Engineer: The target is a probable molybdenum cofactor guanylyltransferase from Mycobacteriaceae.

Target sequence: MAMAGIVLAGGASRRMGRDKATLVVRGQTLVERVVATVGTRCAPVFVVAAPGQGLPELSAQILRDEVRGVGPLLATARGLRAAAASGLEWAFVCAVDMPHLTVRIIDELAAAAFSSAADAVLPWDGRDHYLAGVYRTALAVRADELVAAGERSMRALVDAGDTQRIVMEQRRELTNVNTPQDLD

Starting minibinder: MKKILLVIDETPVGELWVSDDGKNFYPLDKKDAKELKKAFESGSFKKFQKLLFKLIKKGKKEAQ

Folding the sequences together gives this model.
């Protein structure tokens, strides 16, 4: 079963005046690392970027937000819409600041999603990881409705559908990176 | 592989179903769902996992 990839590169906080998506570690930006990993299992890959955000050349289709959003729900809705328009039923949605993501965790989540009636499958290791989950692209309609109603959080989307949480101990794959030192 | 797969399925109306294989899901009654949600909020992963495993065992026995 095929799955799209959606990498949220826009709206990542500027830490110390830097755009996280283009933070370079060991010769590669975070966005390059995440797209490379996601692209091993997902096609097409969409990168959702803020208006005017500078990005390196990527093996991905770049989607730029039409309006500067204040949360991840808007960006996810745009990515899910693009995946649905490309004929994909499922998409893996992740943040750009997760360069430790592995093919293994993507495979685990996809396997759970493909065998389920759920709308979303995400890891839980003591907290929800909304931006490391497999989502039905049909959720784009619900996400658009929630945004129109003033919602900005991924929690609202997850609560609106049938969601499976894969319970696991904390893993490095699910960590967010803020500085180059965090990669070591 | 000896990995135990623990899965919680939550419906939009808040019903909880639990599984240890991602294929067979067992519904929690209102009392058990409430307890599991309290354990979830406690922040103790070990207590949560222990309760979840117990509830899956209960569900398997009741499905027989």
């Amino acid at each position: 079963m095929a799955m799209a990839g959606i990498v949220l590169a826009g709206g990542a906080s500027r830490r110390m005046g830097r755009d996280k998506a283009t933070l370079v570690v060991r010769g590669q930006t975070l966005v390059e690392r995440v797209v490379a990993t996601v692209g091993t299992r997902c096609a097409p890959v969409f990168v959702v970027a803020a208006p005017g955000q500078g990005l390196p050349e990527l093996s991905a289709q770049i989607l730029r937000d039409e309006v500067r959003g204040v949360g991840p729900l808007l960006a996810t809705a745009r990515g899910l819409r693009a995946a649905a328009a490309s004929g994909l039923e499922w998409a893996f949605v992740c943040a750009v600041d997760m360069p430790h993501l592995t093919v293994r965790i993507i495979d685990e989540l996809a396997a759970a999603a493909f065998s389920s009636a759920a709308d979303a499958v995400l890891p839980w290791d003591g907290r929800d990881h909304y931006l490391a989950g497999v989502y039905r692209t049909a959720l784009a309609v619900r996400a658009d409705e929630l945004v129109a109603a003033g919602e900005r959080s991924m929690r609202a989307l997850v609560d609106a559908g049938d969601t499976q949480r894969i319970v696991m101990e904390q893993r490095r794959e699910l960590t967010n990176v803020n500085t180059p030192q965090d990669l070591d | 592989m000896k990995k135990i797969l623990l899965v919680i399925d939550e419906t939009p109306v808040g019903e909880l179903w639990v599984s240890d294989d991602g294929k067979n899901f067992y519904p929690l009654d209102k009392k058990d769902a409430k307890e599991l949600k309290k354990a979830f909020e406690s922040g103790s992963f070990k207590k949560f996992q222990k309760l979840l495993f117990k509830l899956i065992k209960k569900g398997k026995k009741e499905a027989q």

Analyst: The structures are computed rather than measured, so every effect on binding is a prediction.

Engineer: Does binding get worse or better with p.Phe40Leu in the binder?

Analyst: Much worse, most likely. Phe40, in the first helix, rests against target Trp124, and with leucine no reliable complex emerges. This parent may depend on the larger ring.

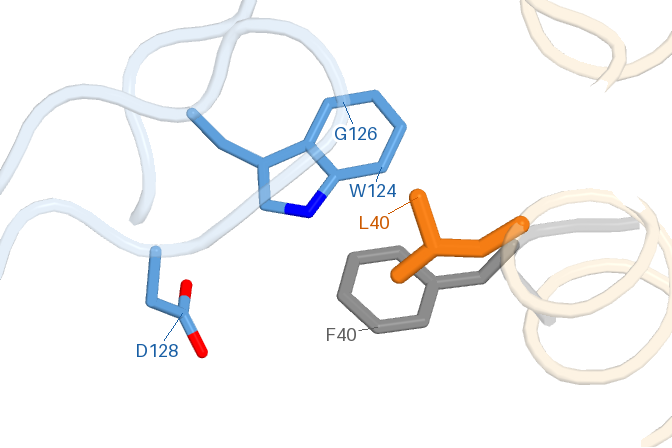
p.Phe40Leu on the parent's pose near target Trp124, with the old side chain gray, the new orange and target residues blue. Only one of the repeated predictions is pictured each time, with dashes for its possible hydrogen bonds; some don't hold up in repeat predictions, and the text doesn't count them.

Engineer: Does p.Pro12Phe improve or worsen binding?

Analyst: It is predicted to worsen it greatly. Pro12 lies against target Gly161, while the candidate has no convincing placement. The loop may need proline's rigidity or lack room for phenylalanine.

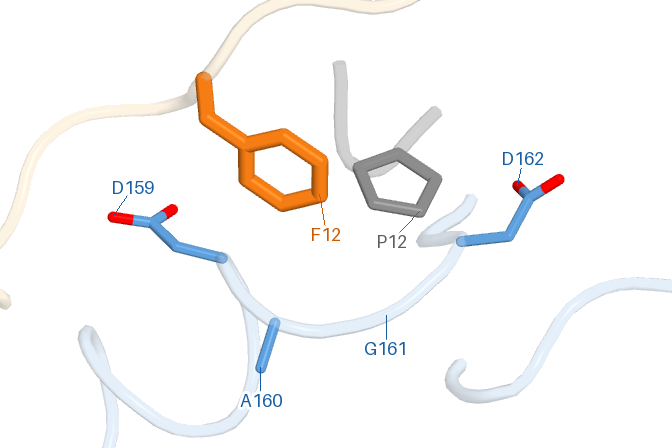
p.Pro12Phe on the parent's pose near target Gly161 and Asp162.

Engineer: If the binder carried p.Lys3Met, p.Val7Asn and p.Ile8Val, would binding get stronger?

Analyst: No, it is expected to weaken. The parent's Lys3 forms a salt bridge with target Glu108, while strand residues Val7 and Ile8 cover target Gln164, Ile166 and Val167. The candidate's placement is uncertain, and no single substitution can be blamed.

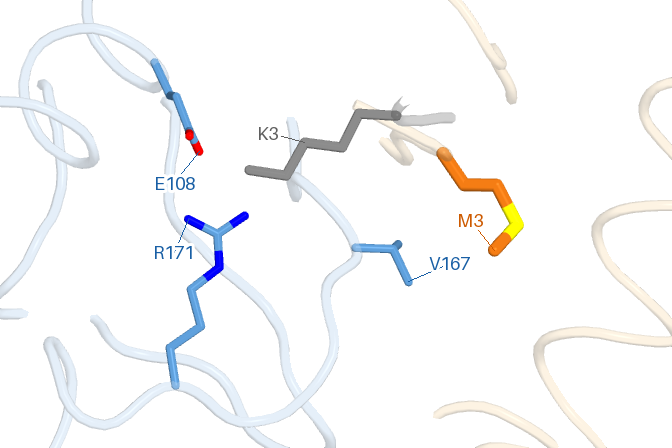
p.Lys3Met on the parent's pose near target Glu108 and Arg171.

Engineer: Should I prioritize p.Leu5Ala with p.Glu10Thr and p.Phe45Trp?

Analyst: No, predicted binding falls sharply. In the parent, Leu5 grazes target Ile166, Glu10 forms a salt bridge with target Arg165, and Phe45 spans a target patch including Trp124 and Val167. The candidate docks unreliably, and the individual effects cannot be separated.

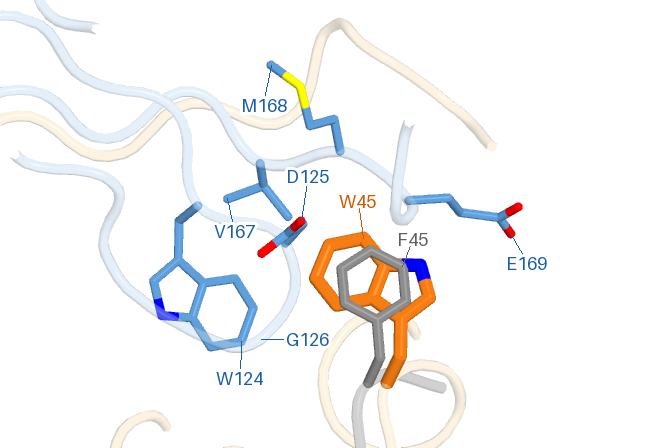
p.Phe45Trp on the parent's pose near target Trp124 and Val167.

Engineer: Is binding worse or better with p.Val7Asp?

Analyst: Far worse, the prediction says. Val7 sits against target Gln164 and Ile166, and aspartate leaves no dependable pose. A charge is probably costly beside nonpolar Ile166, and aspartate also suits strands less well than valine.

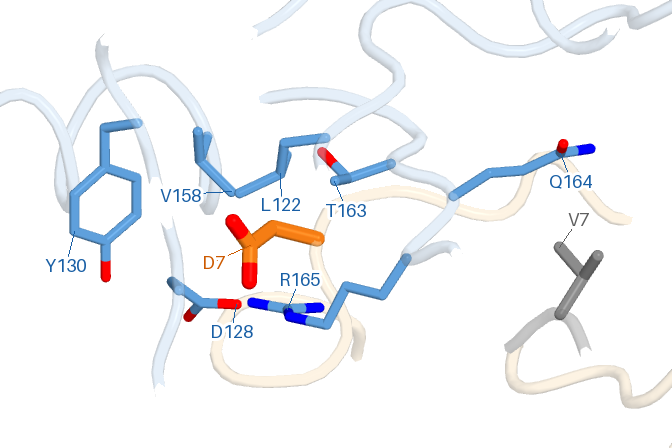
p.Val7Asp on the parent's pose near target Gln164 and Arg165.

Engineer: Can you tell me whether p.Asp9Leu improves or worsens binding?

Analyst: It improves predicted binding greatly, and this candidate becomes the parent. Asp9, on the strand, touches target Gln164 but holds a negative charge near target Asp162. Leucine nestles against both, so relief of repulsion is a plausible cause. Elsewhere, binder Phe40 gains contact with target Arg165, while binder Phe25 eases away from Gln164.

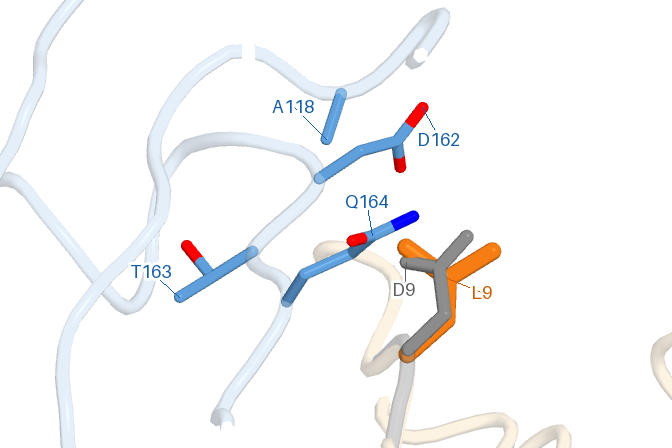
p.Asp9Leu beside target Asp162 and Gln164.

Engineer: Would adding p.Leu6Glu strengthen binding?

Analyst: No, modelled binding weakens. Both loop residues touch target Val167 and share a backbone hydrogen bond with it, so no lost contact explains this. Glutamate's charge may suit that nonpolar neighbor poorly.

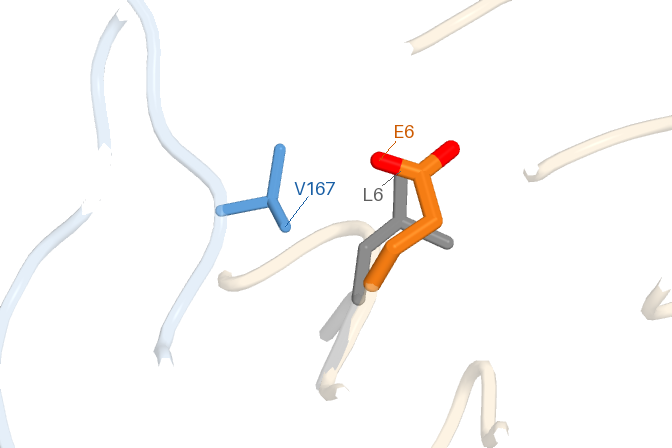
p.Leu6Glu beside target Val167.

Engineer: Should I prioritize p.Phe40Leu on this parent?

Analyst: No particular reason; predicted binding is about unchanged. Leucine keeps phenylalanine's contacts with target Trp124 and Arg165. The same substitution is very damaging in the starting design, so Leu9 seems to make the interface more tolerant.

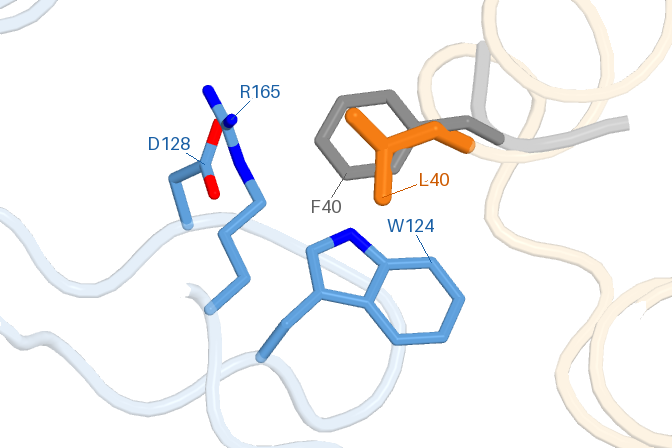
p.Phe40Leu beside target Trp124 and Arg165.

Engineer: Does binding get worse or better with p.Phe45Leu?

Analyst: Most likely neither. In the second helix, leucine retains target Asp125 and Glu169, gives up Val167 and Met168, and picks up Trp124. The gain may offset the losses.

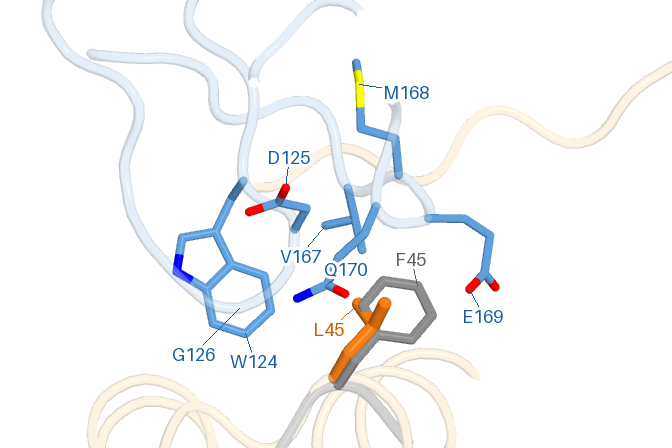
p.Phe45Leu among target Trp124, Asp125, Val167 and Glu169.

Engineer: Does p.Phe25Asn improve or worsen binding?

Analyst: It worsens computed binding severely. Phe25, in a loop, only brushes target Gln164, and asparagine makes no lasting contact. That small loss hardly explains the result; perhaps the ring supports the binder's own fold.

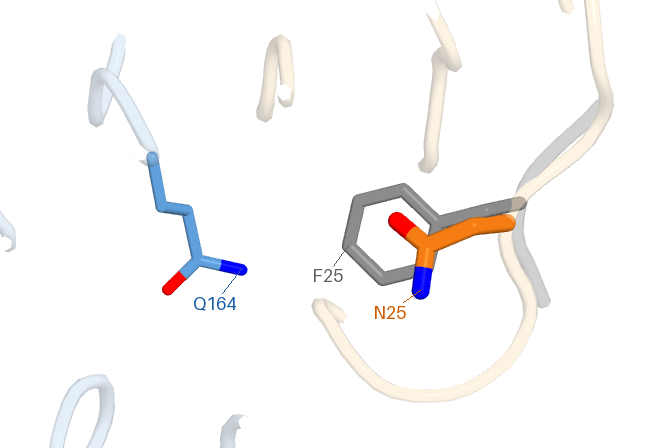
p.Phe25Asn near target Gln164.

Engineer: If the binder carried p.Gly43Ala, would it bind more strongly?

Analyst: No, binding is expected to stay about the same. The loop glycine skims target Gly126, and alanine has no persistent contact, suggesting that this touch matters little.

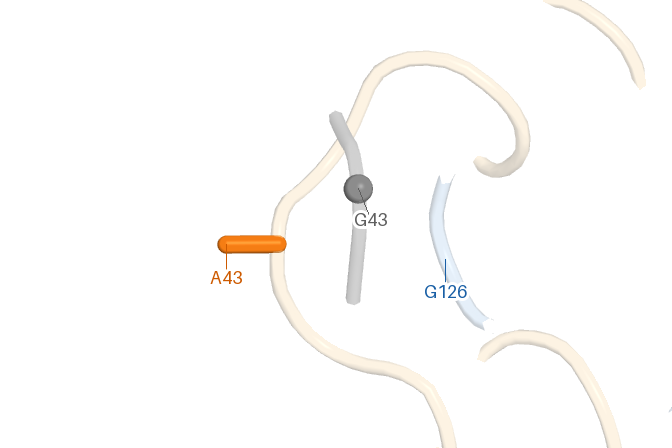
p.Gly43Ala near target Gly126.

Engineer: Does p.Phe45Tyr deserve priority?

Analyst: Not especially; predicted binding holds level. Either ring lies against target Asp125, Val167, Met168 and Glu169, and the hydroxyl adds no evident interaction.

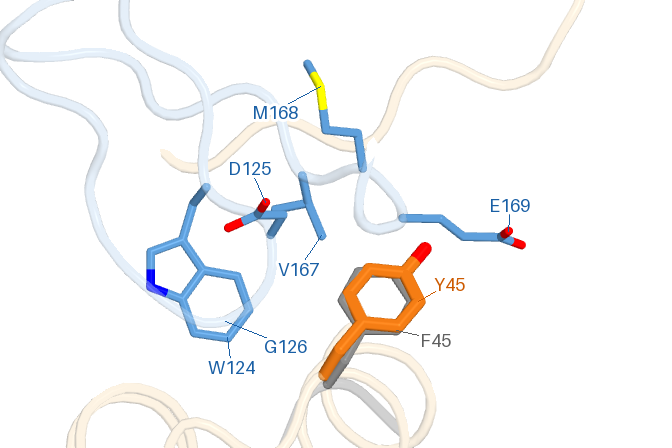
p.Phe45Tyr beside target Asp125, Val167, Met168 and Glu169.

Engineer: Is binding worse or better with p.Leu6Ile?

Analyst: Much worse, as modelled. Isoleucine preserves both the packing and the backbone hydrogen bond with target Val167, so the contacts leave this unexplained. Branching closer to the backbone might strain the loop.

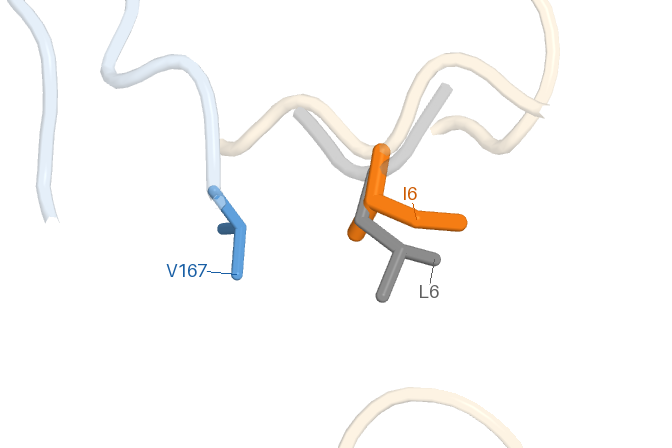
p.Leu6Ile beside target Val167.

Engineer: Do p.Leu9His, p.Glu10Gln and p.Phe40Leu together improve or worsen binding?

Analyst: They improve predicted binding, and all three pass into the new parent. His9 keeps leucine's contacts with target Asp162 and Gln164, hydrogen bonds to both, and reaches target Ala118. Gln10 replaces a salt bridge to target Arg165 and a like-charge approach to target Asp159 with hydrogen bonds to each, keeping its backbone bond to target Thr163.

Leu40 still meets target Trp124 and Arg165. Binder Phe25 regains its packing against target Gln164, while binder Pro12 loses target Ala160. Better polar pairing may explain the gain, though no substitution can take individual credit.

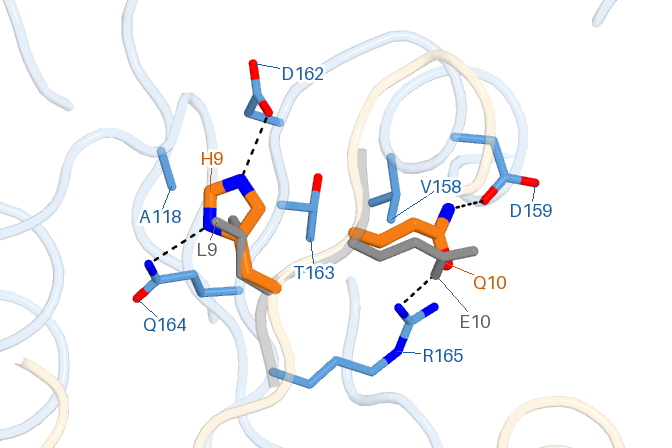
p.Leu9His and p.Glu10Gln among target Asp159, Asp162, Gln164 and Arg165.

Engineer: Would p.Leu52Glu make binding stronger?

Analyst: No, it is predicted to weaken instead. Leu52, in the second helix, presses against target Val167, which glutamate scarcely reaches. The loss of nonpolar cover is the likely cost.

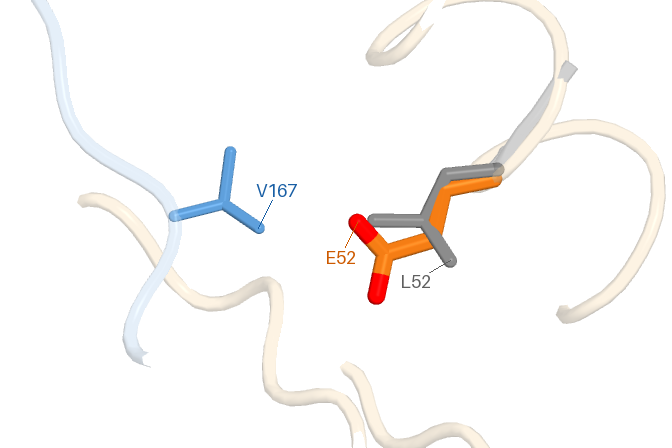
p.Leu52Glu near target Val167.

Engineer: Should I prioritize p.Ile8Ser?

Analyst: No, computed binding drops steeply. Ile8 bonds to the backbone of target Arg165 and leans on Val167, whereas serine merely grazes target Thr163 and Gln164. Binder Leu5 takes over Val167 from Leu6, which moves to target Ile166, and binder Val7 loses Gln164. The strand appears to slip out of register without its hydrophobic anchor.

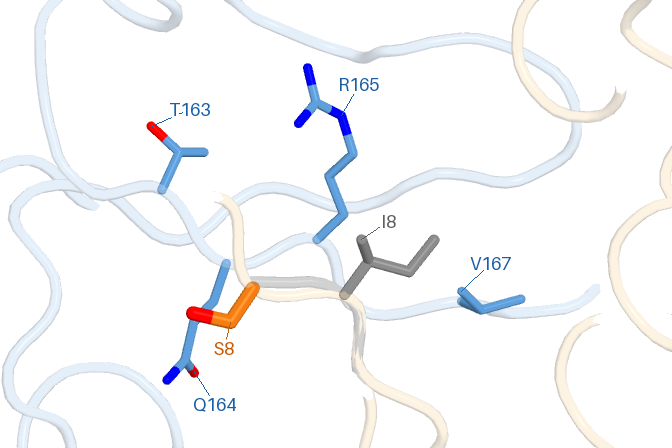
p.Ile8Ser near target Thr163, Gln164, Arg165 and Val167.

Engineer: Does binding get worse or better with p.Phe48Val?

Analyst: Better, by prediction, making this candidate the parent. Valine, in the second helix, keeps the ring's contacts with target Trp124 and Val167. Binder Leu6, Leu40 and Phe45 lose packing against target Val167, Arg165 and Trp124, respectively, so the contacts do not explain the gain. A smaller side chain may let the helix settle more comfortably.

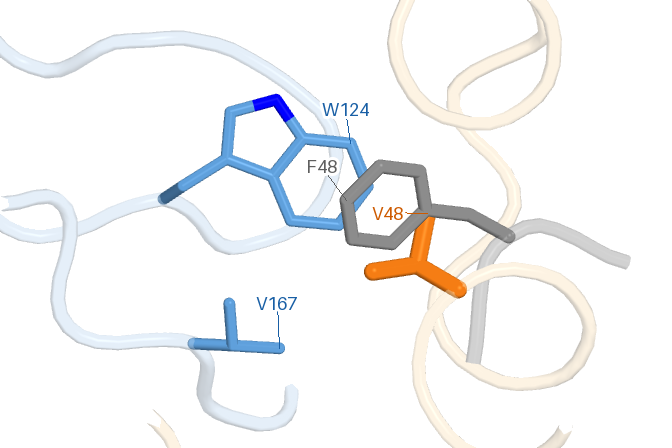
p.Phe48Val beside target Trp124 and Val167.

Engineer: Does p.Phe45Tyr improve or worsen this parent's binding?

Analyst: Neither; the prediction looks neutral, and phenylalanine stays. Both rings meet target Val167, Met168 and Glu169, so the hydroxyl again seems to add little.

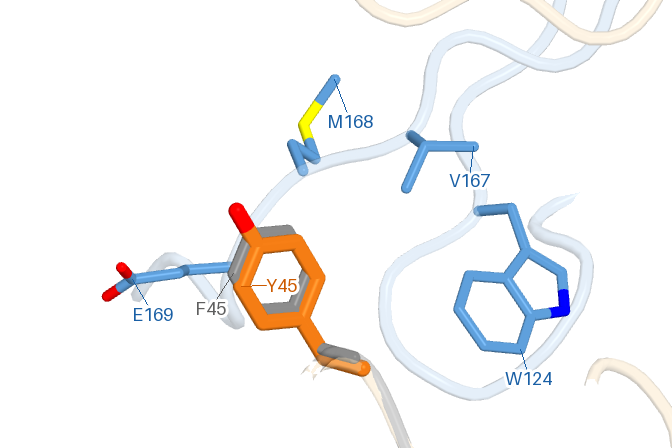
p.Phe45Tyr beside target Val167, Met168 and Glu169.

Engineer: Which design is best overall?

Analyst: The one carrying p.Asp9His, p.Glu10Gln, p.Phe40Leu and p.Phe48Val. Its interface is confidently modelled, and its predicted binding is far better than the starting design's.

Its sequence: MKKILLVIHQTPVGELWVSDDGKNFYPLDKKDAKELKKALESGSFKKVQKLLFKLIKKGKKEAQ

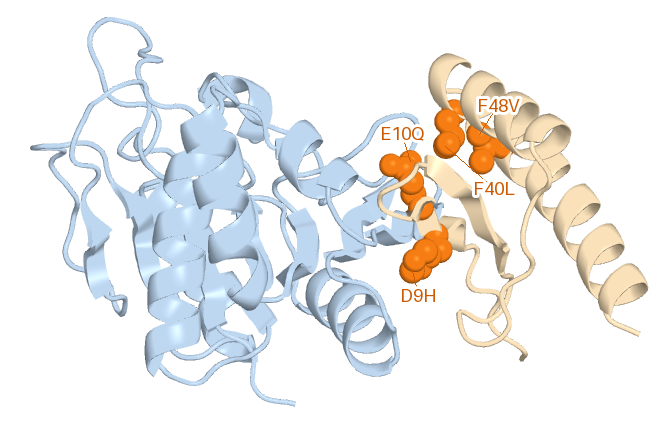
The final complex, with the target pale blue, the binder pale orange and side chains that differ from the start as orange spheres.

Engineer: What does this target want from a binder?

Analyst: The predictions favor backbone pairing along the target's strand, with binder positions 6, 8 and 10 bonded to target Val167, Arg165 and Thr163. That stretch does best with leucine at 6 and nonpolar Val7 and Ile8. Near target Asp159 and Asp162, it favors non-acidic residues: leucine beats aspartate at 9, and the best design has the hydrogen-bonding His9 and Gln10.

Binder helix positions 40, 45, 48 and 52 supply hydrophobic cover around target Trp124 and Val167. Bulk is not essential there: valine beats phenylalanine at 48, position 45 tolerates leucine or tyrosine, and 40 accepts leucine once Asp9 is replaced. The predictions also favor keeping binder Pro12 and Phe25, and avoiding acids at 6, 7, 9 and 52, isoleucine at 6 and serine at 8.